# Designing a nanobody against a chromo domain-containing protein

A phenylalanine in a loop is the landmark of this site on a chromo domain-containing protein from Planctomycetaceae. Around it lie a short helix and strands bearing both hydrophobic and charged side chains. The binder is a 112-residue nanobody (VHH). Every structure and outcome here comes from computation, with no assay behind it.

Target sequence: MENELAMPAKRKKLASGAKVRLKAGSTIPEVPPVNADQWTGVVIEAKGRGDALQYIVEWDEETEQRMPADFIKACEETGLFYKMACLPHQDVEACE

Starting nanobody: EVQLVESGGGLVQAGGSLRLSCVASGIIDSLNYMAWYRQPPGNERDWVATIMDDRIYYADSVKGRFTVSRDNAKNTLYLQMNSLEPEDTATYYCWDFWDKIWGQGTLVTVSS

Predicted starting complex, target first:
Amino acid sequence: MENELAMPAKRKKLASGAKVRLKAGSTIPEVPPVNADQWTGVVIEAKGRGDALQYIVEWDEETEQRMPADFIKACEETGLFYKMACLPHQDVEACE
Amino acid sequence: EVQLVESGGGLVQAGGSLRLSCVASGIIDSLNYMAWYRQPPGNERDWVATIMDDRIYYADSVKGRFTVSRDNAKNTLYLQMNSLEPEDTATYYCWDFWDKIWGQGTLVTVSS
């Protein structure tokens, strides 16, 4: 009997207060395009299950200071709030 | 399905006040991650305020004049607008960060 392909273990649901970073190559929905590699923040709340699991992530002060000025200006000109995001579970990872 | 319905808009003279409501219906747990936006006639949609759990952020143009509150028992988000100026004329929308949906909007017209 041929062995089944081993599936990777699902990552644990992150708790409120967990420090996270955006995975490389991920995009932030609902804002203008920006290189957000290694943006870091804190999980404020989680909602959903499985593939629908999402987090409210508030970017930390260091990340806000590193946001490109033209990105902030574009958000302000298009009326987009950039200090937090609702991100899918697969786009973030725990960090220290 | 979550739906958002704004109301309370109308015609008001400069210096006046209005309170807008955004009623959420469908499957919604709380109004903890919501925002108000507005779209002035002929212009892009502008951010007004965000409620983020127990914190509220305001655009500089409305700070001190507008106040966000919520009544979770009624699934309603409020925007109290005081000291209205003609530049506040816009269609006002609420936004839900979880479901990424807009309401239909309510028109506020501020006359000089």

Residues are numbered sequentially along each chain, without an antibody numbering scheme. All mutations are in the binder, and each variant is compared with the template, the best design so far.

## 1. Ser30Arg

Problem: What does Ser30Arg, in CDR1, do to predicted binding?

Solution: Affinity is expected to stay about the same. Neither serine nor arginine makes a steady contact with the target, so the added charge apparently finds no partner. The template keeps Ser30.

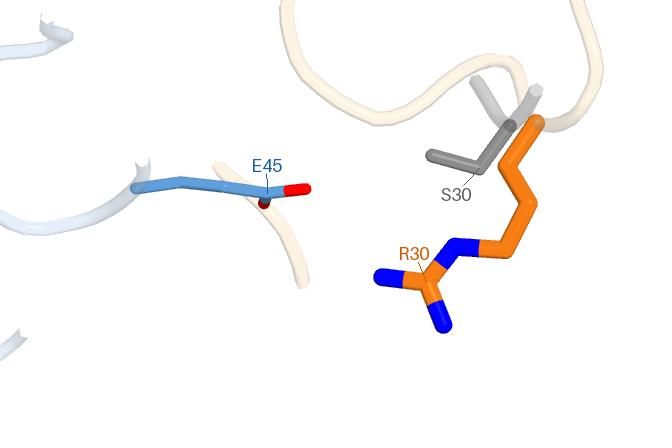
Ser30Arg near target Glu45, with the old side chain gray, the new one orange and the target's residues blue. Each close-up shows one of several predicted models, with close polar atoms joined by dashes; the description keeps to bonds found in a majority of the models.

## 2. Tyr33Asn

Problem: How does the binder fare with Tyr33Asn in CDR1?

Solution: It is predicted to bind worse. Tyr33 rests against target Ile44, Glu45, Ile56 and Met84 and hydrogen-bonds to Glu45. The variant cannot be placed reliably, perhaps because a short amide cannot cover the hydrophobic surface that the ring does. Tyr33 stays.

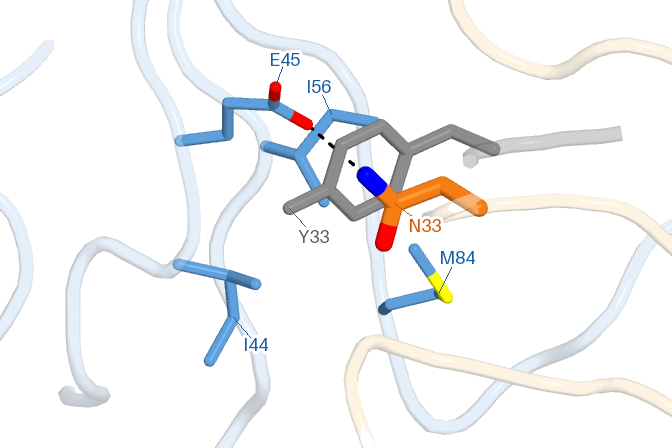
Tyr33Asn with target Ile44, Glu45, Ile56 and Met84.

## 3. Met52Phe + Trp98Met

Problem: What follows from pairing Met52Phe in CDR2 with Trp98Met in CDR3?

Solution: The pair is expected to reduce affinity and is dropped. Met52 lies against target Glu58 and Met84. Trp98 spreads over target Glu45, Ala46, Lys47, Gln54, Tyr55, Ile56 and Cys86, and its backbone hydrogen-bonds to Gln54. The variant has no dependable binding mode, and the loss cannot be assigned to either mutation alone.

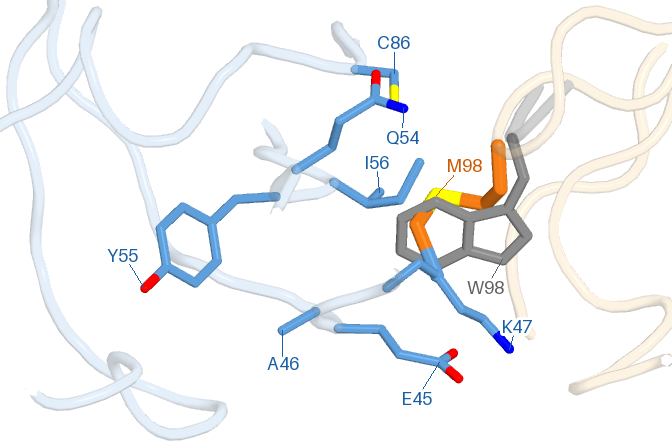
Trp98Met with target Glu45 to Lys47, Gln54 to Ile56 and Cys86.

## 4. Tyr57Leu + Trp98Met

Problem: What if Trp98Met is combined with Tyr57Leu in CDR2?

Solution: This variant scores far below the template. Tyr57 hydrogen-bonds to target Glu58 and leans on Phe81. Leucine cannot make that bond, and methionine lacks the broad face of Trp98. Either change might matter, but the model finds no convincing arrangement to inspect. Neither is kept.

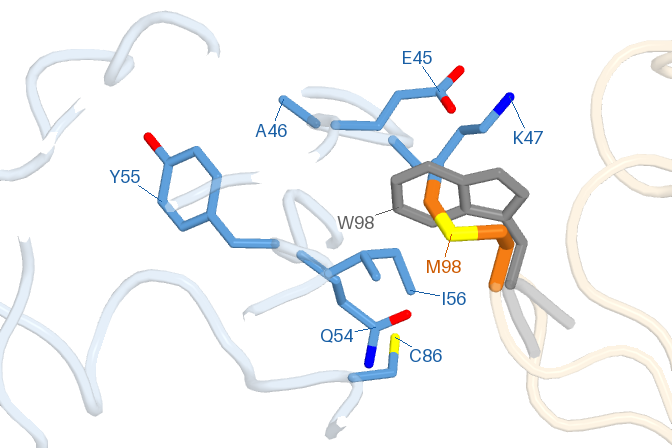
Trp98Met beside target Glu45 to Lys47, Gln54 to Ile56 and Cys86.

## 5. Asn32Ser

Problem: How does the calculation treat Asn32Ser in CDR1?

Solution: The mutation is expected to enhance affinity. Asn32 only grazes target Glu45, and Ser32 has no steady contact, so the contacts do not explain the gain. Ser32 joins the template.

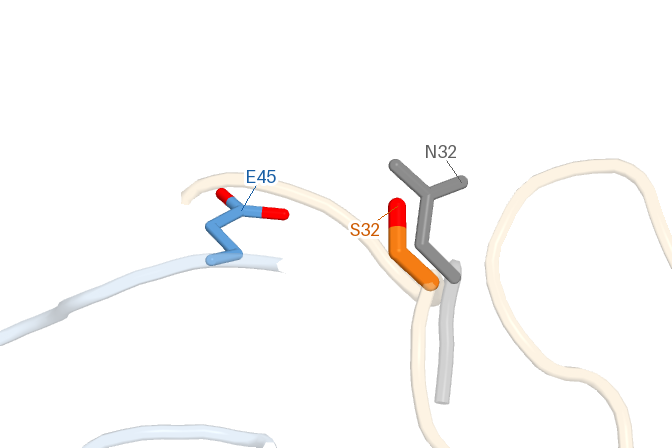
Asn32Ser near target Glu45.

## 6. Tyr33Ser

Problem: What is the effect of Tyr33Ser in CDR1?

Solution: The variant is predicted to bind much more weakly, and its position on the target is uncertain. Serine retains a hydroxyl but holds it close to the backbone. It probably can neither reach target Glu45 as tyrosine does nor cover Ile44, Ile56 and Met84. The template is unchanged.

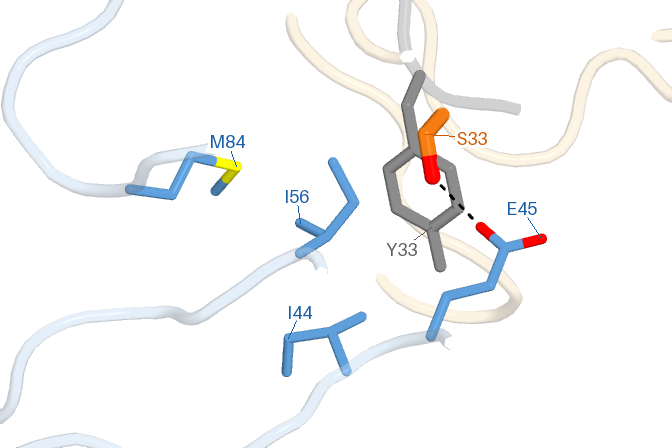
Tyr33Ser with target Ile44, Glu45, Ile56 and Met84.

## 7. Arg55Lys

Problem: How does Arg55Lys, an exchange of positive side chains in CDR2, compare?

Solution: Lysine is disfavored by the calculation. Both residues form a salt bridge with target Glu58, so no lost contact accounts for the result. Arginine's flat guanidinium group may engage the carboxylate better than lysine's single amine. Arg55 remains.

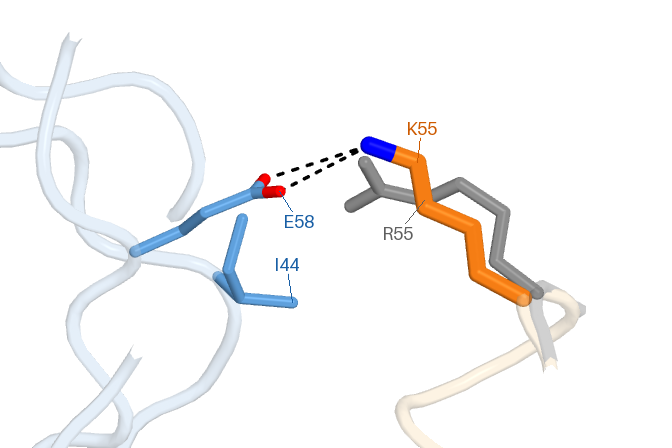
Arg55Lys with target Ile44 and Glu58.

## 8. Tyr33Val

Problem: What happens with Tyr33Val, a hydrophobic replacement in CDR1?

Solution: A large drop in affinity is expected, and valine is discarded. No reliable complex emerges to replace the one in which Tyr33 meets target Ile44, Glu45, Ile56 and Met84. Taken with asparagine and serine, this suggests that the position needs the ring's size and reach, whether the substitute is polar or not.

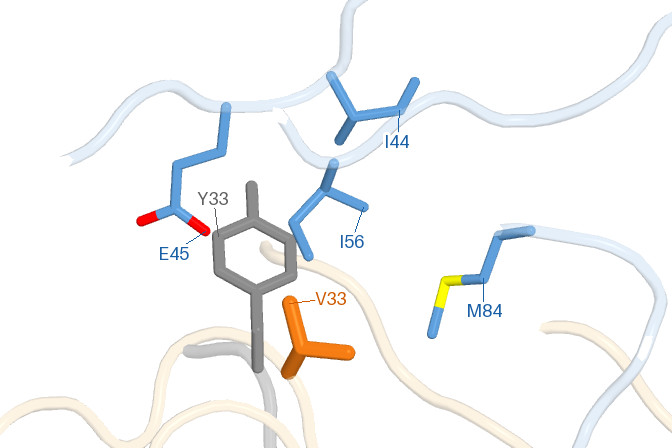
Tyr33Val with target Ile44, Glu45, Ile56 and Met84.

## 9. Met52Tyr + Tyr57Lys

Problem: What do Met52Tyr + Tyr57Lys do together in CDR2?

Solution: The variant is predicted to bind more tightly and becomes the template. Where Met52 touches target Glu58 and Met84, Tyr52 covers Ile44, Ile56, Phe81 and Met84 and hydrogen-bonds to Glu45. Lys57 keeps the contact that Tyr57 has with target Phe81 and adds a hydrogen bond to the Leu80 backbone.

The binder also shifts. Its Tyr33 leaves target Ile44 and Glu45 and gains Phe81, its Ser32 hydrogen-bonds to Glu45, and its framework Trp47 meets Thr78. Tyr52 seems to inherit part of the role of Tyr33, though the gain belongs to the two mutations jointly.

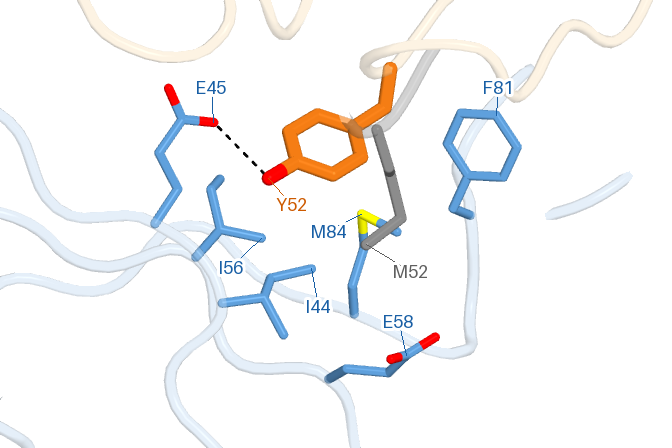
Met52Tyr with target Ile44, Glu45, Ile56, Glu58, Phe81 and Met84.

## 10. Tyr52Phe + Trp98Met

Problem: Where does Tyr52Phe + Trp98Met, spanning CDR2 and CDR3, stand?

Solution: It scores far below the template and is set aside. Phe52 retains target Ile56 and Met84 but loses Ile44, Phe81 and, lacking a hydroxyl, the bond to Glu45. Met98 touches only target Lys47, Ile56 and Cys86, without the backbone bond to Gln54.

Binder Tyr33 and Arg55 also part from target Phe81, and Lys57 loses its bond to Leu80, while Phe97 gains Glu30. This general loosening may explain the drop, but neither mutation is isolated.

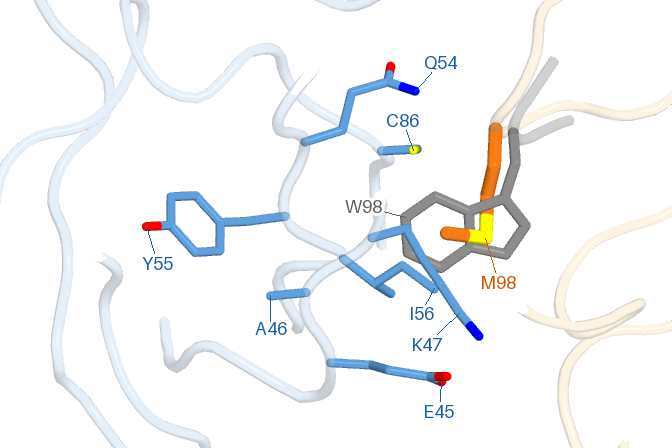
Trp98Met among target Glu45 to Lys47, Gln54 to Ile56 and Cys86.

## 11. Trp95Ile

Problem: What comes of Trp95Ile in CDR3?

Solution: Predicted binding is much worse, so Trp95 stays. It merely brushes target Glu30, yet the isoleucine variant has no trustworthy placement. So faint a contact does not explain the loss, and the tryptophan may instead support the binder's own loop structure.

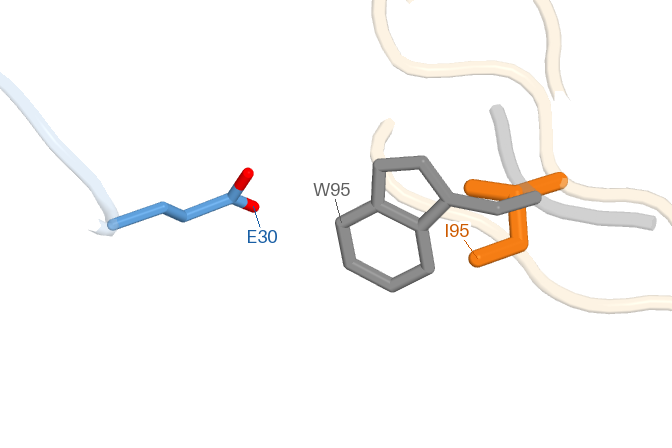
Trp95Ile near target Glu30.

## 12. Asp29Phe + Ile51Pro

Problem: How do Asp29Phe in CDR1 and Ile51Pro in CDR2 fare together?

Solution: The calculation strongly disfavors the pair, and neither is carried forward. Asp29 only skims target Lys47, as Ile51 does Phe81, and the variant's binding mode is unresolved. Proline might distort the backbone leading into CDR2, or the lost negative charge near Lys47 might matter. This variant cannot separate the two.

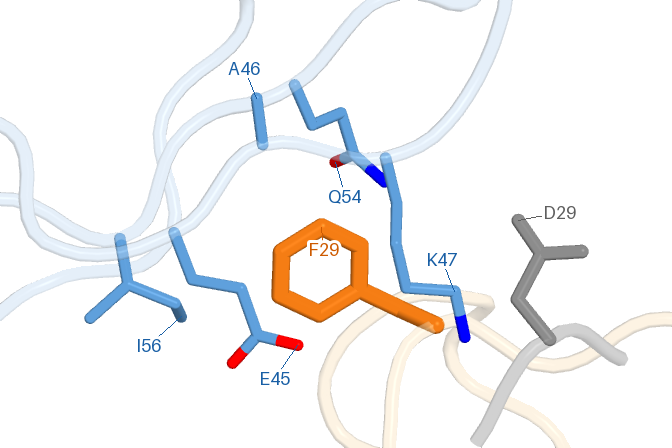
Asp29Phe, with the variant laid onto the earlier design's pose, beside target Glu45, Ala46, Lys47, Gln54 and Ile56.

## 13. Thr50Ile

Problem: What does Thr50Ile, at the start of CDR2, do?

Solution: It is expected to reduce affinity sharply. Thr50 hydrogen-bonds to the backbone of target Gly79 and sits against Phe81. Isoleucine is similarly branched but bulkier and has no hydroxyl, which may be why the model cannot settle on a complex. The template keeps threonine.

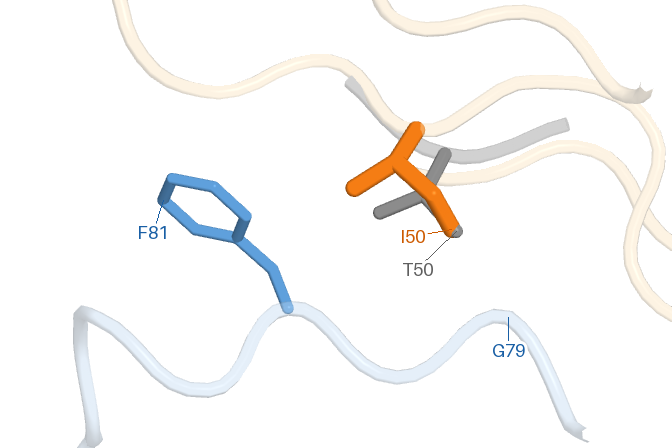
Thr50Ile with target Gly79 and Phe81.

## 14. Tyr33Asp

Problem: What is predicted for Tyr33Asp in CDR1 of the current template?

Solution: The variant is predicted to bind far worse and cannot be positioned with confidence. Tyr33 now lies on target Ile56, Phe81 and Met84. Aspartate removes the ring, like the earlier substitutes, and would bring a charge to this hydrophobic patch, which probably suits it poorly. Tyr33 is retained.

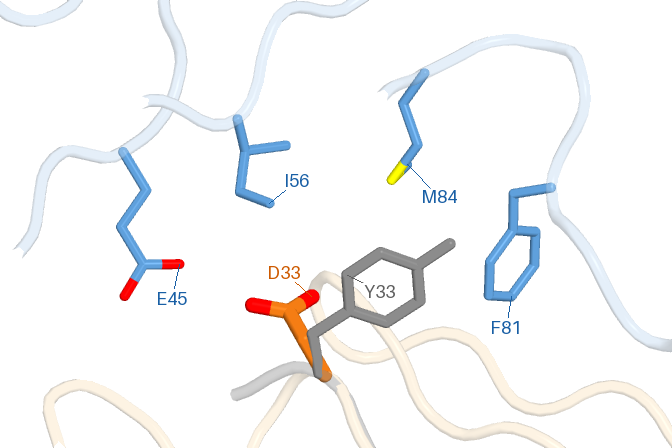
Tyr33Asp, with the variant laid onto the earlier design's pose, beside target Glu45, Ile56, Phe81 and Met84.

## 15. Tyr52Val

Problem: How does Tyr52Val in CDR2 compare with the template?

Solution: Much weaker binding is predicted. Valine touches only target Met84, giving up Ile44, Ile56, Phe81 and the hydrogen bond to Glu45. Binder Thr50 and Lys57 also lose Phe81, and Lys57 its bond to Leu80. The tyrosine ring therefore seems to help seat its neighbors, and it stays.

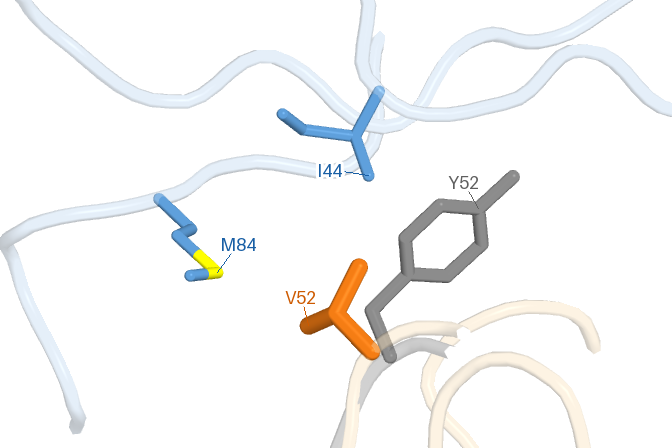
Tyr52Val, with the old binder laid onto the new pose, beside target Ile44 and Met84.

## 16. Tyr52Leu

Problem: And what of Tyr52Leu at the same position?

Solution: Leucine scores below the template, though by less than valine, and is not adopted. It holds target Ile56, Phe81 and Met84 but misses Ile44 and the bond to Glu45. Binder Tyr33 loses Met84, and binder Asp53 comes close to the like-charged Glu45. Hydrophobic bulk apparently does part of tyrosine's job, without its reach or hydroxyl.

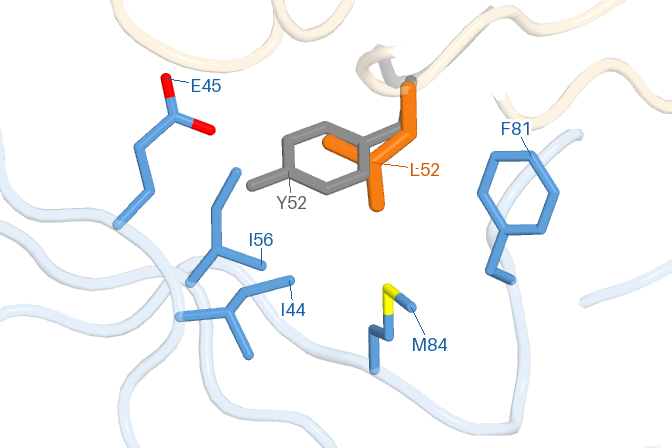
Tyr52Leu with target Ile44, Glu45, Ile56, Phe81 and Met84.

## 17. Trp98Ile

Problem: What does Trp98Ile do on its own in CDR3?

Solution: Predicted affinity is essentially unchanged. Of the broad surface under Trp98, isoleucine keeps only target Lys47, along with the backbone bond to Gln54. Binder Ser32 loses its bond to Glu45 and Tyr33 leaves Ile56. However, Tyr33 gains a hydrogen bond to the target's Phe81 backbone, and Thr50 settles against Gly79.

These gains may offset the losses, and an extensive footprint need not make a side chain indispensable. With no improvement, the template keeps Trp98.

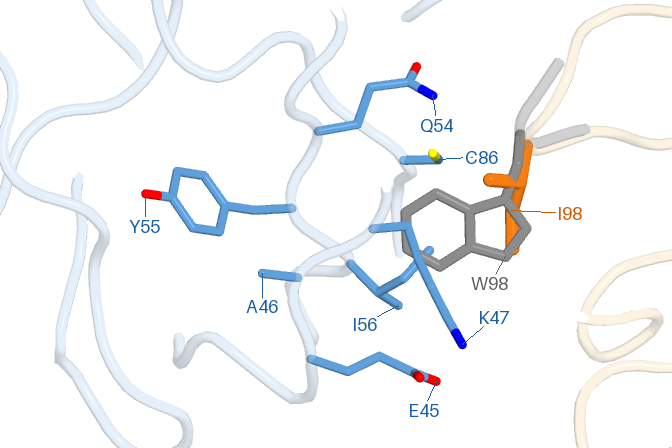
Trp98Ile with target Glu45 to Lys47, Gln54 to Ile56 and Cys86.

## 18. Thr50Tyr

Problem: What is the outcome of Thr50Tyr in CDR2?

Solution: The calculation heavily disfavors it and yields no reliable complex. Tyrosine has a hydroxyl, but at the far end of a large ring. Since isoleucine also fares badly, the space by target Gly79 and Phe81 probably suits a small residue that can hydrogen-bond at short range. Thr50 remains.

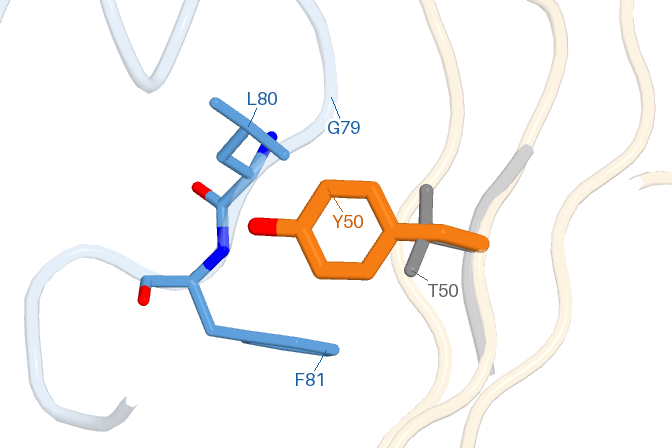
Thr50Tyr, with the variant laid onto the earlier design's pose, beside target Gly79, Leu80 and Phe81.

## 19. Asp53Arg

Problem: What does the charge reversal Asp53Arg do in CDR2?

Solution: The variant is predicted to bind better and becomes the template. Asp53 has no steady target contact. Arg53 lies along target Glu45, forms a salt bridge with it and hydrogen-bonds to the Ile44 backbone. A long, positive side chain plausibly suits this acidic spot better than a short, negative one.

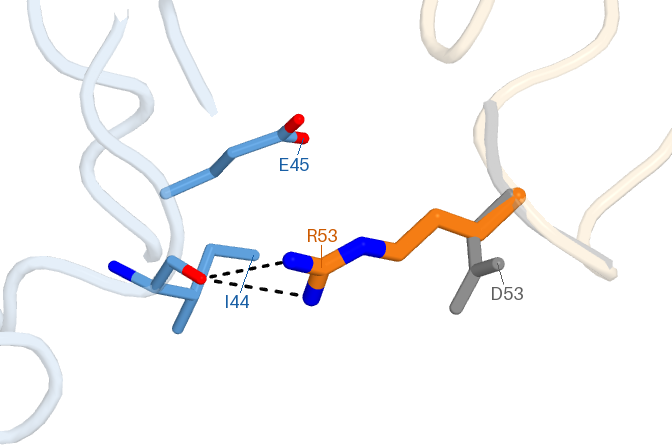
Asp53Arg with target Ile44 and Glu45.

## The final design

The best design carries Asn32Ser + Met52Tyr + Asp53Arg + Tyr57Lys. It is predicted to bind far better than the starting nanobody, with a confidently modelled interface.

Final sequence: EVQLVESGGGLVQAGGSLRLSCVASGIIDSLSYMAWYRQPPGNERDWVATIYRDRIKYADSVKGRFTVSRDNAKNTLYLQMNSLEPEDTATYYCWDFWDKIWGQGTLVTVSS

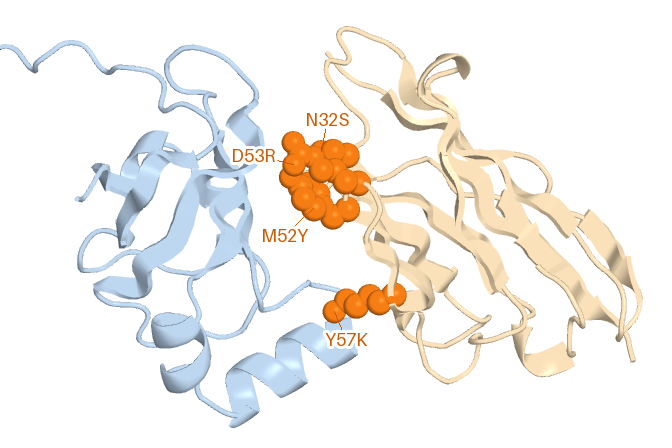
The whole final complex, with the target pale blue, the binder pale orange and the side chains that differ from the start as orange spheres.

## What this target wants from a binder

The predictions favor tyrosines at binder positions 33 and 52, covering the target's hydrophobic patch of Ile56, Phe81 and Met84. Tyr52 also reaches Ile44 and hydrogen-bonds to Glu45. At position 50 they favor the small, polar threonine, which bonds to the target's Gly79 backbone.

Around this core, positive side chains meet the target's glutamates: Arg53 pairs with Glu45, and Arg55, preferred over lysine, with Glu58. In the final model, binder Lys57 also pairs with Glu76 and Lys100 with Glu30, though neither bridge is tested alone. Charge appears to need a partner within reach, since arginine at position 30 adds nothing.

Serine is favored over asparagine at binder position 32, and Trp95 over isoleucine, for reasons the contacts leave open. Position 98 accepts tryptophan or isoleucine, both keeping the backbone bond to target Gln54.

The calculations argue against smaller side chains at binder positions 33 and 52 and bulkier ones at 50. They also disfavor Asp29Phe + Ile51Pro and every variant containing Trp98Met, although those mutations are only seen in combination.